The surface that this binder covers, on a bacterial DUF3024 domain-containing protein, spans helices, strands and loops and includes the end of the chain. It mixes charged side chains with nonpolar ones. All structures and binding effects described here are predicted by computation, not measured in a laboratory.

Target sequence: MALSEFERKRVEKVMEAFMERRRPPAHVRDRLDFVWRLEGQSVSLYEVRPLMDDASRIVENPVFKATFVRKSGRWKLYWQRADLKWHGYDPHPELASLEDVLQVVEKDEYACFFG

Starting binder: NYNGILEQMLKKKKEKLEKSGDVKKIKWALEDVEIEVDYLKKQGIGPIALKLYEKLREEYKKMLK

This is the structural model for those sequences.
Amino acid sequence: MALSEFERKRVEKVMEAFMERRRPPAHVRDRLDFVWRLEGQSVSLYEVRPLMDDASRIVENPVFKATFVRKSGRWKLYWQRADLKWHGYDPHPELASLEDVLQVVEKDEYACFFG
Amino acid sequence: NYNGILEQMLKKKKEKLEKSGDVKKIKWALEDVEIEVDYLKKQGIGPIALKLYEKLREEYKKMLK
């Protein structure tokens, strides 16, 4: 189920602010960057790098996924583990806002998102 | 992601490059590591990843000597 136009615009505003403070400097972005996506009710962030052998191909490494739960108005926070599956982030499995999600991800108390 | 995925991927990549002796690919990998170290330091994030990349930087430098 997709977000409303109002909800999408709020997500865009929040994620654009995050990108402004966390995006690598412009001169390195062809080697290291981040992208985010909104797909249905899920916002996700990936670290992106070109392939060594073929710079036209991009490798995306997941950082987090946050899924909006309409019934509660809250966001479920996930991270990808070594099995390459999304797992709930046990310290904060659900947060009240996307802004709160980003604060948790940026603090990265247990080195799960950035290391 | 960082409880093992990154470390395992980087170790496999390093071992493959070391066995190949492909200087061009090793230089590319070193550049990626230097970019990551600089990014993590400037952002003040990823302290465990930073230590991993700093060690890897020195390992790649040795391969190029």

The binder is a 65-residue miniprotein with three helices. Each design is compared with the parent sequence, meaning the best one so far.

## Design 1: D32E/G46S

Binder D32, in helix 2, forms a salt bridge with target R31, and loop residue G46 makes a backbone hydrogen bond to target G115. D32E/G46S is predicted to weaken binding greatly. No reliable bound arrangement emerges. The longer acid may misplace its charge, or the loop may need glycine's flexibility.

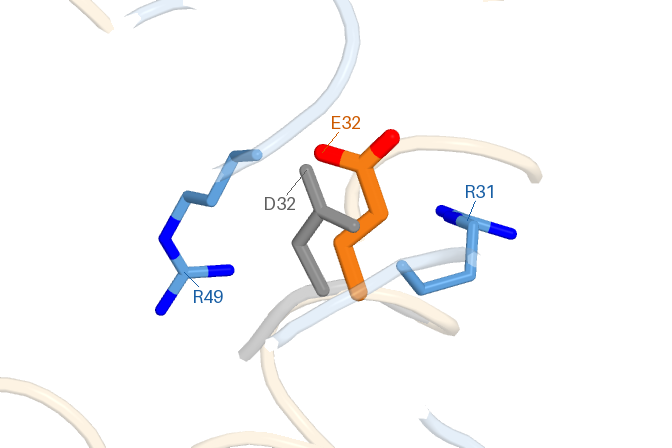
D32E overlaid on the parent pose near target R31 and R49, with the old side chain gray, the new one orange and target residues blue. The close-ups each come from a single predicted structure, whose polar contacts are dashed; the discussion ignores those that don't recur across predictions.

## Design 2: Q43E

Binder Q43, in helix 2, rests against target R22 and hydrogen-bonds to it. The computed verdict on Q43E is strongly destabilizing for binding. The binder has no dependable placement. An acid beside an arginine looks attractive on paper, and the contacts do not explain this loss.

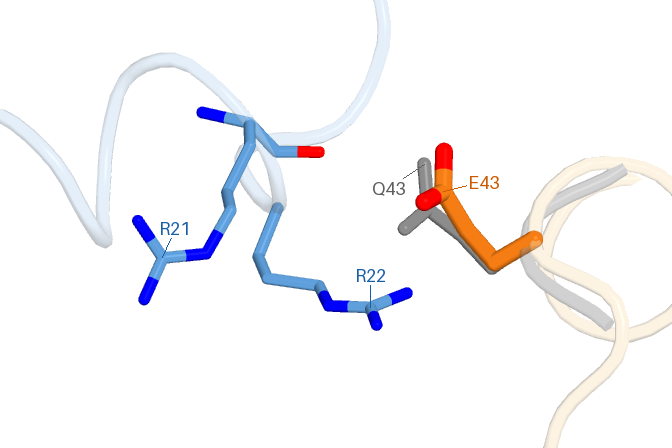
Q43E overlaid on the parent pose near target R21 and R22.

## Design 3: Q43R/Y53S

This design replaces the same glutamine beside target R22, along with binder Y53 in helix 3, which only grazes target R49. The predicted effect of Q43R/Y53S is highly unfavorable. Its position on the target is uncertain. The new arginine might repel target R22, or removing the tyrosine ring might loosen the binder's fold.

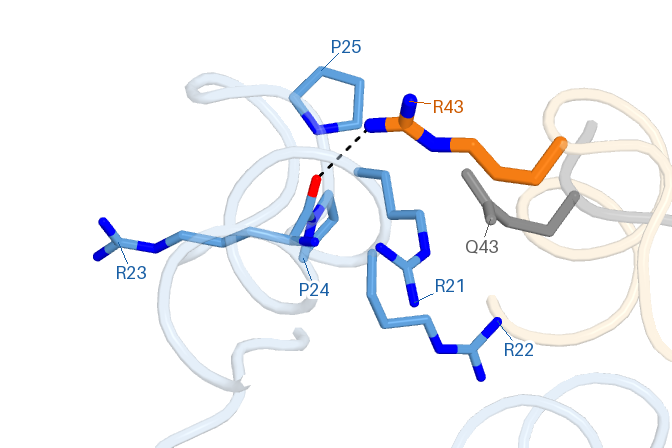
Q43R with target R21, R22 and P24.

## Design 4: N1L/Y2R

At the binder's N-terminus, N1 brushes target W79, Q80, C112 and F113, while Y2 brushes target A111 and C112. N1L/Y2R is predicted to be about neutral for binding. Binder L1 finds no lasting partner, but R2 lies against target W79 and C112 and hydrogen-bonds to the Q80 backbone. Contacts from a flexible end may be worth little, and the parent sequence stays.

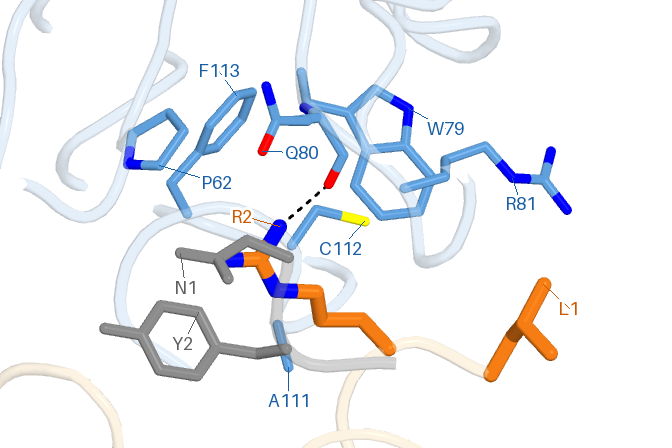
N1L/Y2R with target W79, Q80 and C112.

## Design 5: E31A/D32E

Binder E31 and D32 both form salt bridges with target R31. E31A/D32E is expected to weaken binding sharply. No trustworthy complex results. Removing one acid and lengthening the other plausibly disrupts their hold on the arginine. D32E also appears in design 1, but never alone, so its share is unknown.

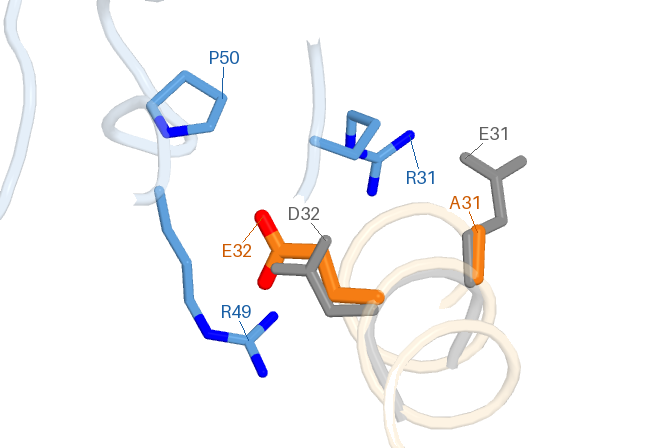
E31A/D32E overlaid on the parent pose near target R31 and R49.

## Design 6: L6K

Binder L6, in helix 1, has no steady contact with the target. The modelled verdict on L6K is stabilizing for binding, and it becomes the parent sequence.

The lysine rests on target A111, and the binder shifts. Binder M9 takes over from I5 against target A82, W28 reaches target P50, and E36 hydrogen-bonds to the target G115 backbone. Lysine offers a nonpolar stem with a water-friendly tip, which may suit this site, although the gain could come from the wider rearrangement.

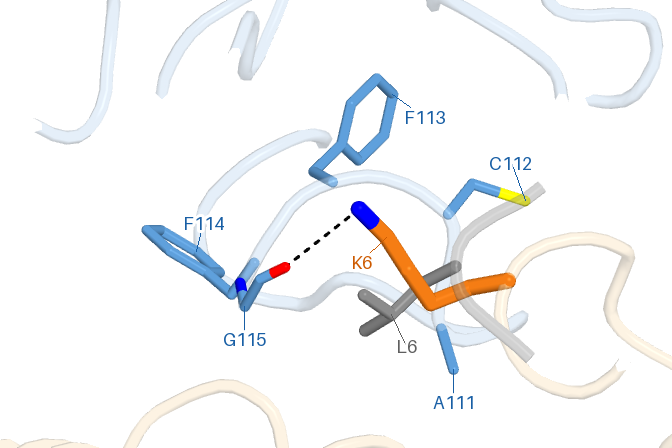
L6K, with the old binder overlaid on the new pose, near target A111 and G115.

## Design 7: E31N/Q43W

Binder E31 pairs with the charge of target R31, and Q43 hydrogen-bonds to target R22. The computed effect of E31N/Q43W is very unfavorable. Binder N31 keeps a hydrogen bond in place of the salt bridge, W43 merely leans on target R22, and M9 leaves target A82. Lost charge pairing or tryptophan's bulk could be responsible.

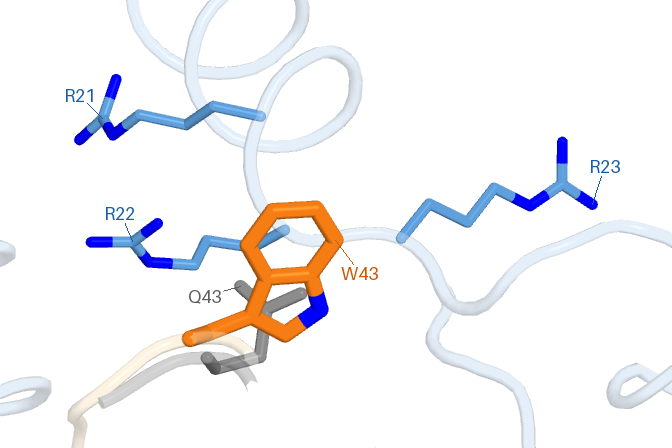
Q43W with target R21, R22 and R23.

## Design 8: K6I/Y39E

Binder K6 touches target A111. Y39, in helix 2, lies among target R22, P24, L32 and F34 and hydrogen-bonds to the R22 backbone. K6I/Y39E is predicted to be severely detrimental to binding. The complex is left poorly defined. Glutamate is probably a poor substitute for a ring in this largely nonpolar niche, but the helpful lysine disappears too.

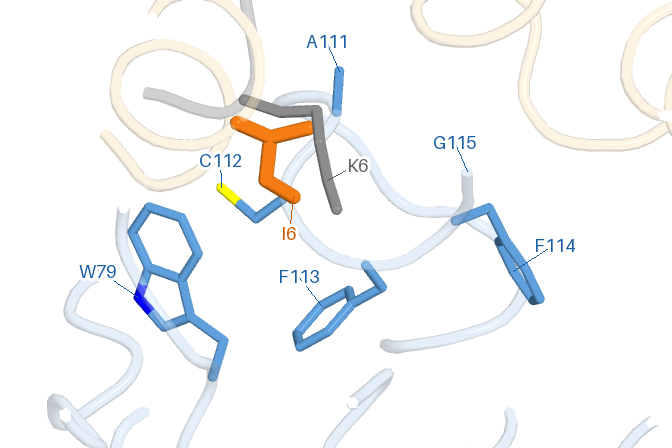
K6I overlaid on the parent pose near target A111, C112 and G115.

## Design 9: K25M/A49I

Binder K25, in helix 2, contacts target M52, and A49, in helix 3, contacts target A111. K25M/A49I is modelled as weakening binding substantially. No convincing placement is found. Branched isoleucine may not fit where alanine does, and methionine removes a charge near target D53.

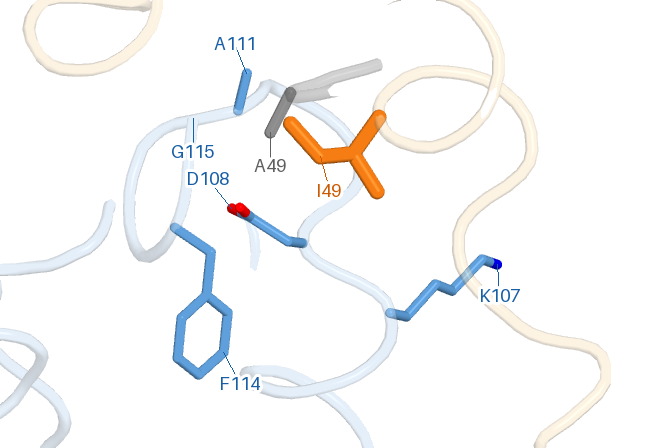
A49I with target A111, F114 and G115.

## Design 10: K24E/L40V

In helix 2, binder K24 skims target M52 and L40 presses on target F114. The predicted verdict on K24E/L40V is heavily destabilizing for binding. Neither new residue holds a target contact. Binder G46 gains a backbone bond to target K107, but Y39 and I45 stop packing against target R22, and W28 leaves target P50. Valine may be too short to reach the phenylalanine, though the charge reversal could also matter.

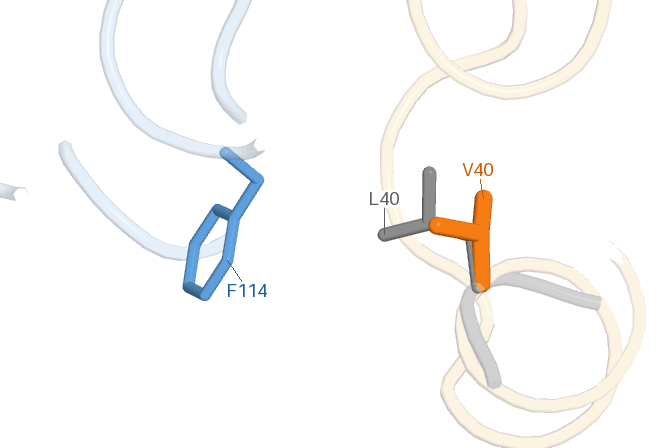
L40V with target F114.

## Design 11: K6L/G46S

Binder K6 sits on target A111, and G46 now makes its backbone bond to target E106. The expected effect of K6L/G46S on binding is markedly unfavorable. The binder finds no reliable position. Restoring leucine undoes the earlier gain and leaves the starting binder with only G46S, so the uncertain placement also casts suspicion on serine.

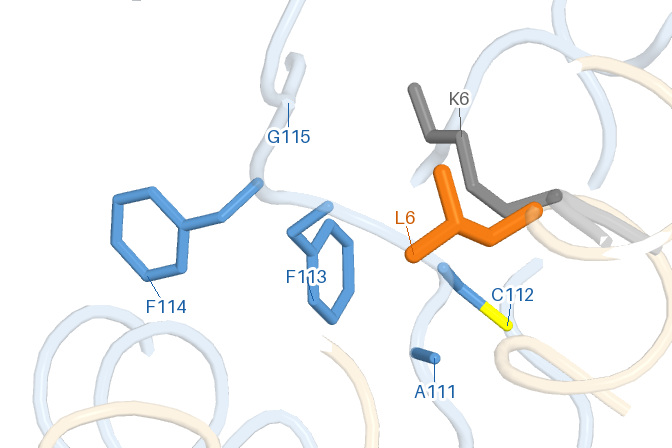
K6L overlaid on the parent pose near target A111, F114 and G115.

## Design 12: I5G/E36H

Binder I5, in helix 1, lightly touches target W79 and R81. E36, in helix 2, forms a salt bridge with target R49 and hydrogen-bonds to the G115 backbone, but sits near the like charge of target E47. I5G/E36H is predicted to be beneficial for binding, and both changes are carried forward.

Binder H36 lies against target E47 and R49 and hydrogen-bonds to E47. Relieving the repulsion between acids may outweigh the lost salt bridge. G5 only grazes target W79, yet nearby N1 and K6 gain hydrogen bonds to the target, so glycine may contribute as well.

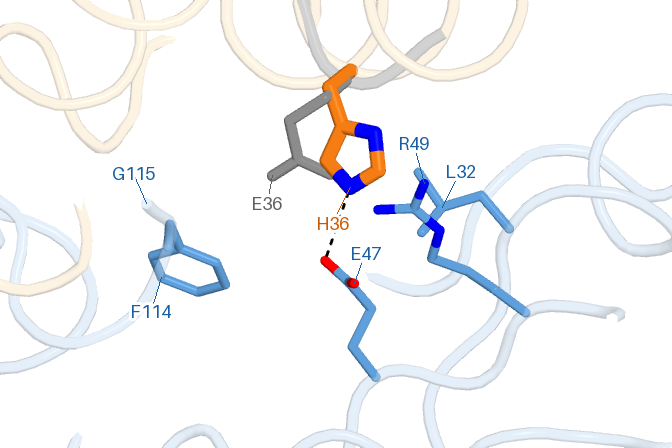
E36H with target E47, R49 and G115.

## Design 13: W28R/I48K

Binder W28, in helix 2, rests on target R31, P50 and M52, and I48, in helix 3, rests on target A111. W28R/I48K is computed to strengthen binding, and the pair joins the parent sequence.

Binder R28 hydrogen-bonds to the backbone of target P50, L51 and M52, despite the like charge of target R31 nearby. K48 spans target Y110 and A111, while H36 trades its hydrogen bond to target E47 for one to the F114 backbone. Long basic side chains may suit both sites because they can pack and still reach polar groups or water.

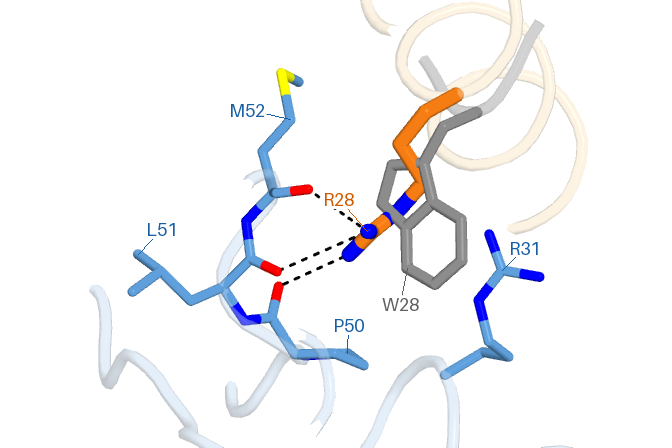
W28R with target R31, P50, L51 and M52.

## Design 14: G46D

Binder G46, in the loop between helices 2 and 3, bonds backbone to backbone with target E106. The predicted effect of G46D is strongly unfavorable. No well-defined complex remains. This single change, together with both serine designs, suggests that the turn needs glycine's flexibility or small size. Aspartate may additionally repel target E106.

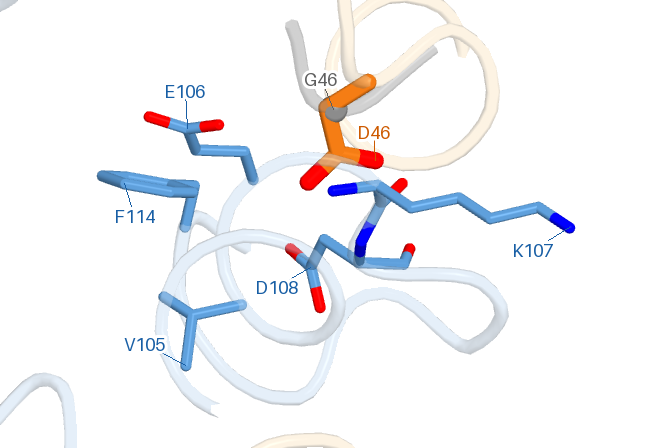
G46D overlaid on the parent pose near target E106, K107 and D108.

## Design 15: I45R/P47W

Binder I45, in the same loop, contacts target E106 and F114, and P47, opening helix 3, just reaches target K107. I45R/P47W is expected to be very detrimental to binding. Binder R45 gains a salt bridge with target E106 but loses F114, and W47 has no stable partner. The new charge pair apparently cannot make up for lost nonpolar packing or a disturbed turn.

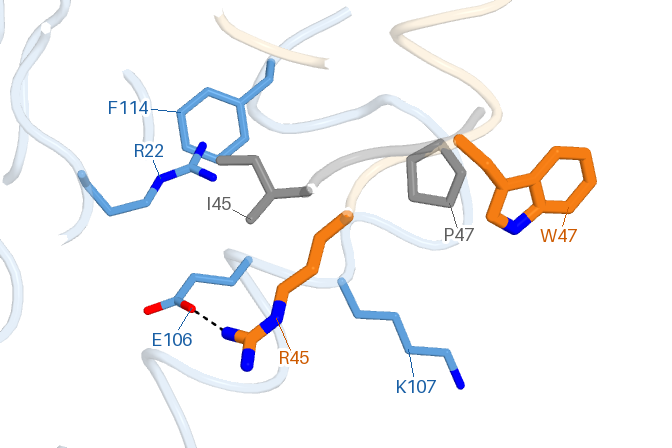
I45R/P47W with target R22, E106, K107 and F114.

## Design 16: K13E/Q43H

Binder K13, in helix 1, has no persistent target contact, while Q43 hydrogen-bonds to target R22. K13E/Q43H is predicted to strengthen binding and becomes the parent sequence.

Binder E13 forms a salt bridge with target R49, rests on target M52 and hydrogen-bonds to its backbone, though it also approaches the acidic target D53. H43 retains packing and a hydrogen bond with target R22. Matching an acid to the arginine is a plausible source of the gain, but neither change is tested alone.

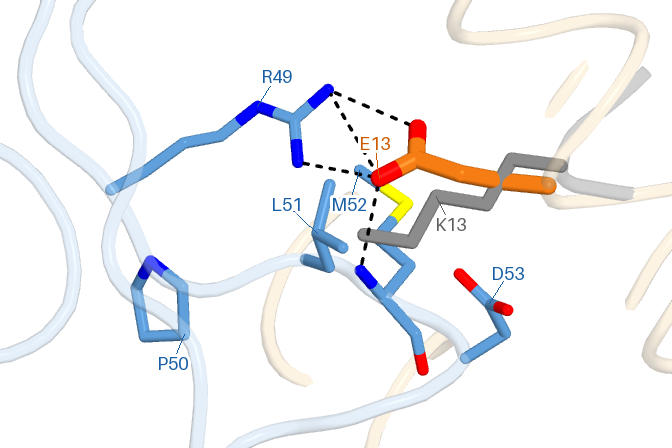
K13E, with the old binder overlaid on the new pose, near target R49, M52 and D53.

## Design 17: G4S/H43F

Binder G4, just before helix 1, brushes target W79 through A82, and H43 lies on target R22 and hydrogen-bonds to it. The computed verdict on G4S/H43F is roughly neutral for binding, so neither change is kept. Binder S4 contacts target W79 and hydrogen-bonds to the G115 backbone, while F43 keeps only the packing on target R22. The histidine's hydrogen bond may be dispensable, or the serine may compensate.

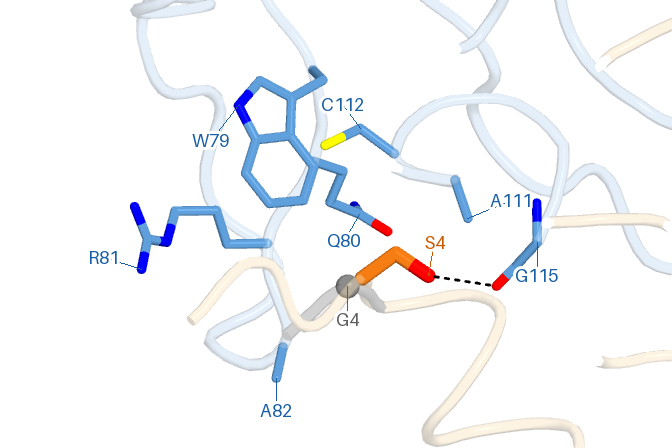
G4S with target W79, Q80 and G115.

## Design 18: L40F/L52M

Binder L40 packs against target F114, and L52, in helix 3, skims target A111 and G115. The predicted effect of L40F/L52M is essentially null, and the parent sequence stands. Binder F40 stays on target F114, and the new methionine meets target G115. Small gains and losses along helix 1 may cancel. Unlike valine, phenylalanine seems long enough to preserve leucine's contact.

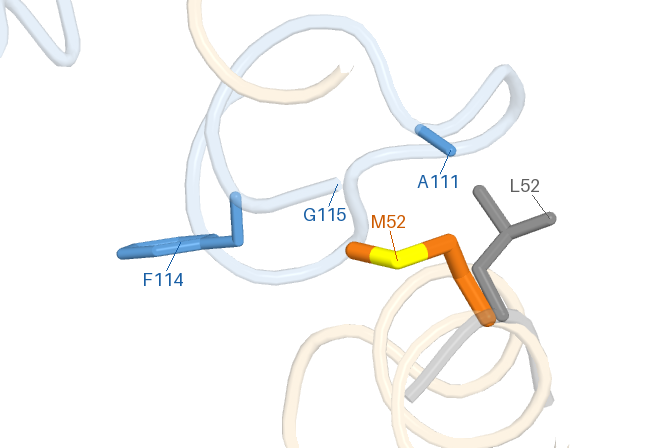
L52M with target A111, F114 and G115.

## What the target asks of a binder

The best sequence is design 16, which carries I5G/L6K/K13E/W28R/E36H/Q43H/I48K. It is predicted to bind far better than the starting binder, with a confidently modelled interface.

Final binder: NYNGGKEQMLKKEKEKLEKSGDVKKIKRALEDVEIHVDYLKKHGIGPKALKLYEKLREEYKKMLK

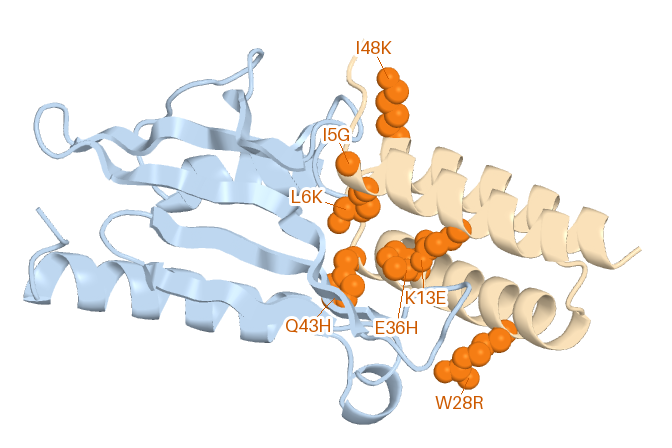
The final complex, with the target pale blue, the binder pale orange and the side chains that differ from the start as orange spheres.

The predictions favor an interface built around helix 2. Binder E31 and D32 supply acids for target R31, Y39 fills the niche formed by target P24, L32 and F34, and L40 and I45 give target F114 nonpolar partners. At binder position 43, glutamine, histidine and phenylalanine all appear acceptable beside target R22.

In helix 1, the predictions favor lysine at position 6, which ends up in a salt bridge with target E47, and glutamate at 13, facing target R49. Binder L10, L17, A29 and V33 surround target M52, although these positions are never varied. Glycine at 5, arginine at 28, histidine at 36 and lysine at 48 belong to favored pairs, so their separate value is unknown, as it is for E13 and H43.

The clearest things to avoid in these models are acids at binder positions 43 and 46, and glycine looks the safest choice at 46. With less certainty, because the changes come in pairs, the predictions also discourage altering the acids at 31 and 32, removing the ring at 39, shortening 40, placing a charge at 45 or enlarging 49.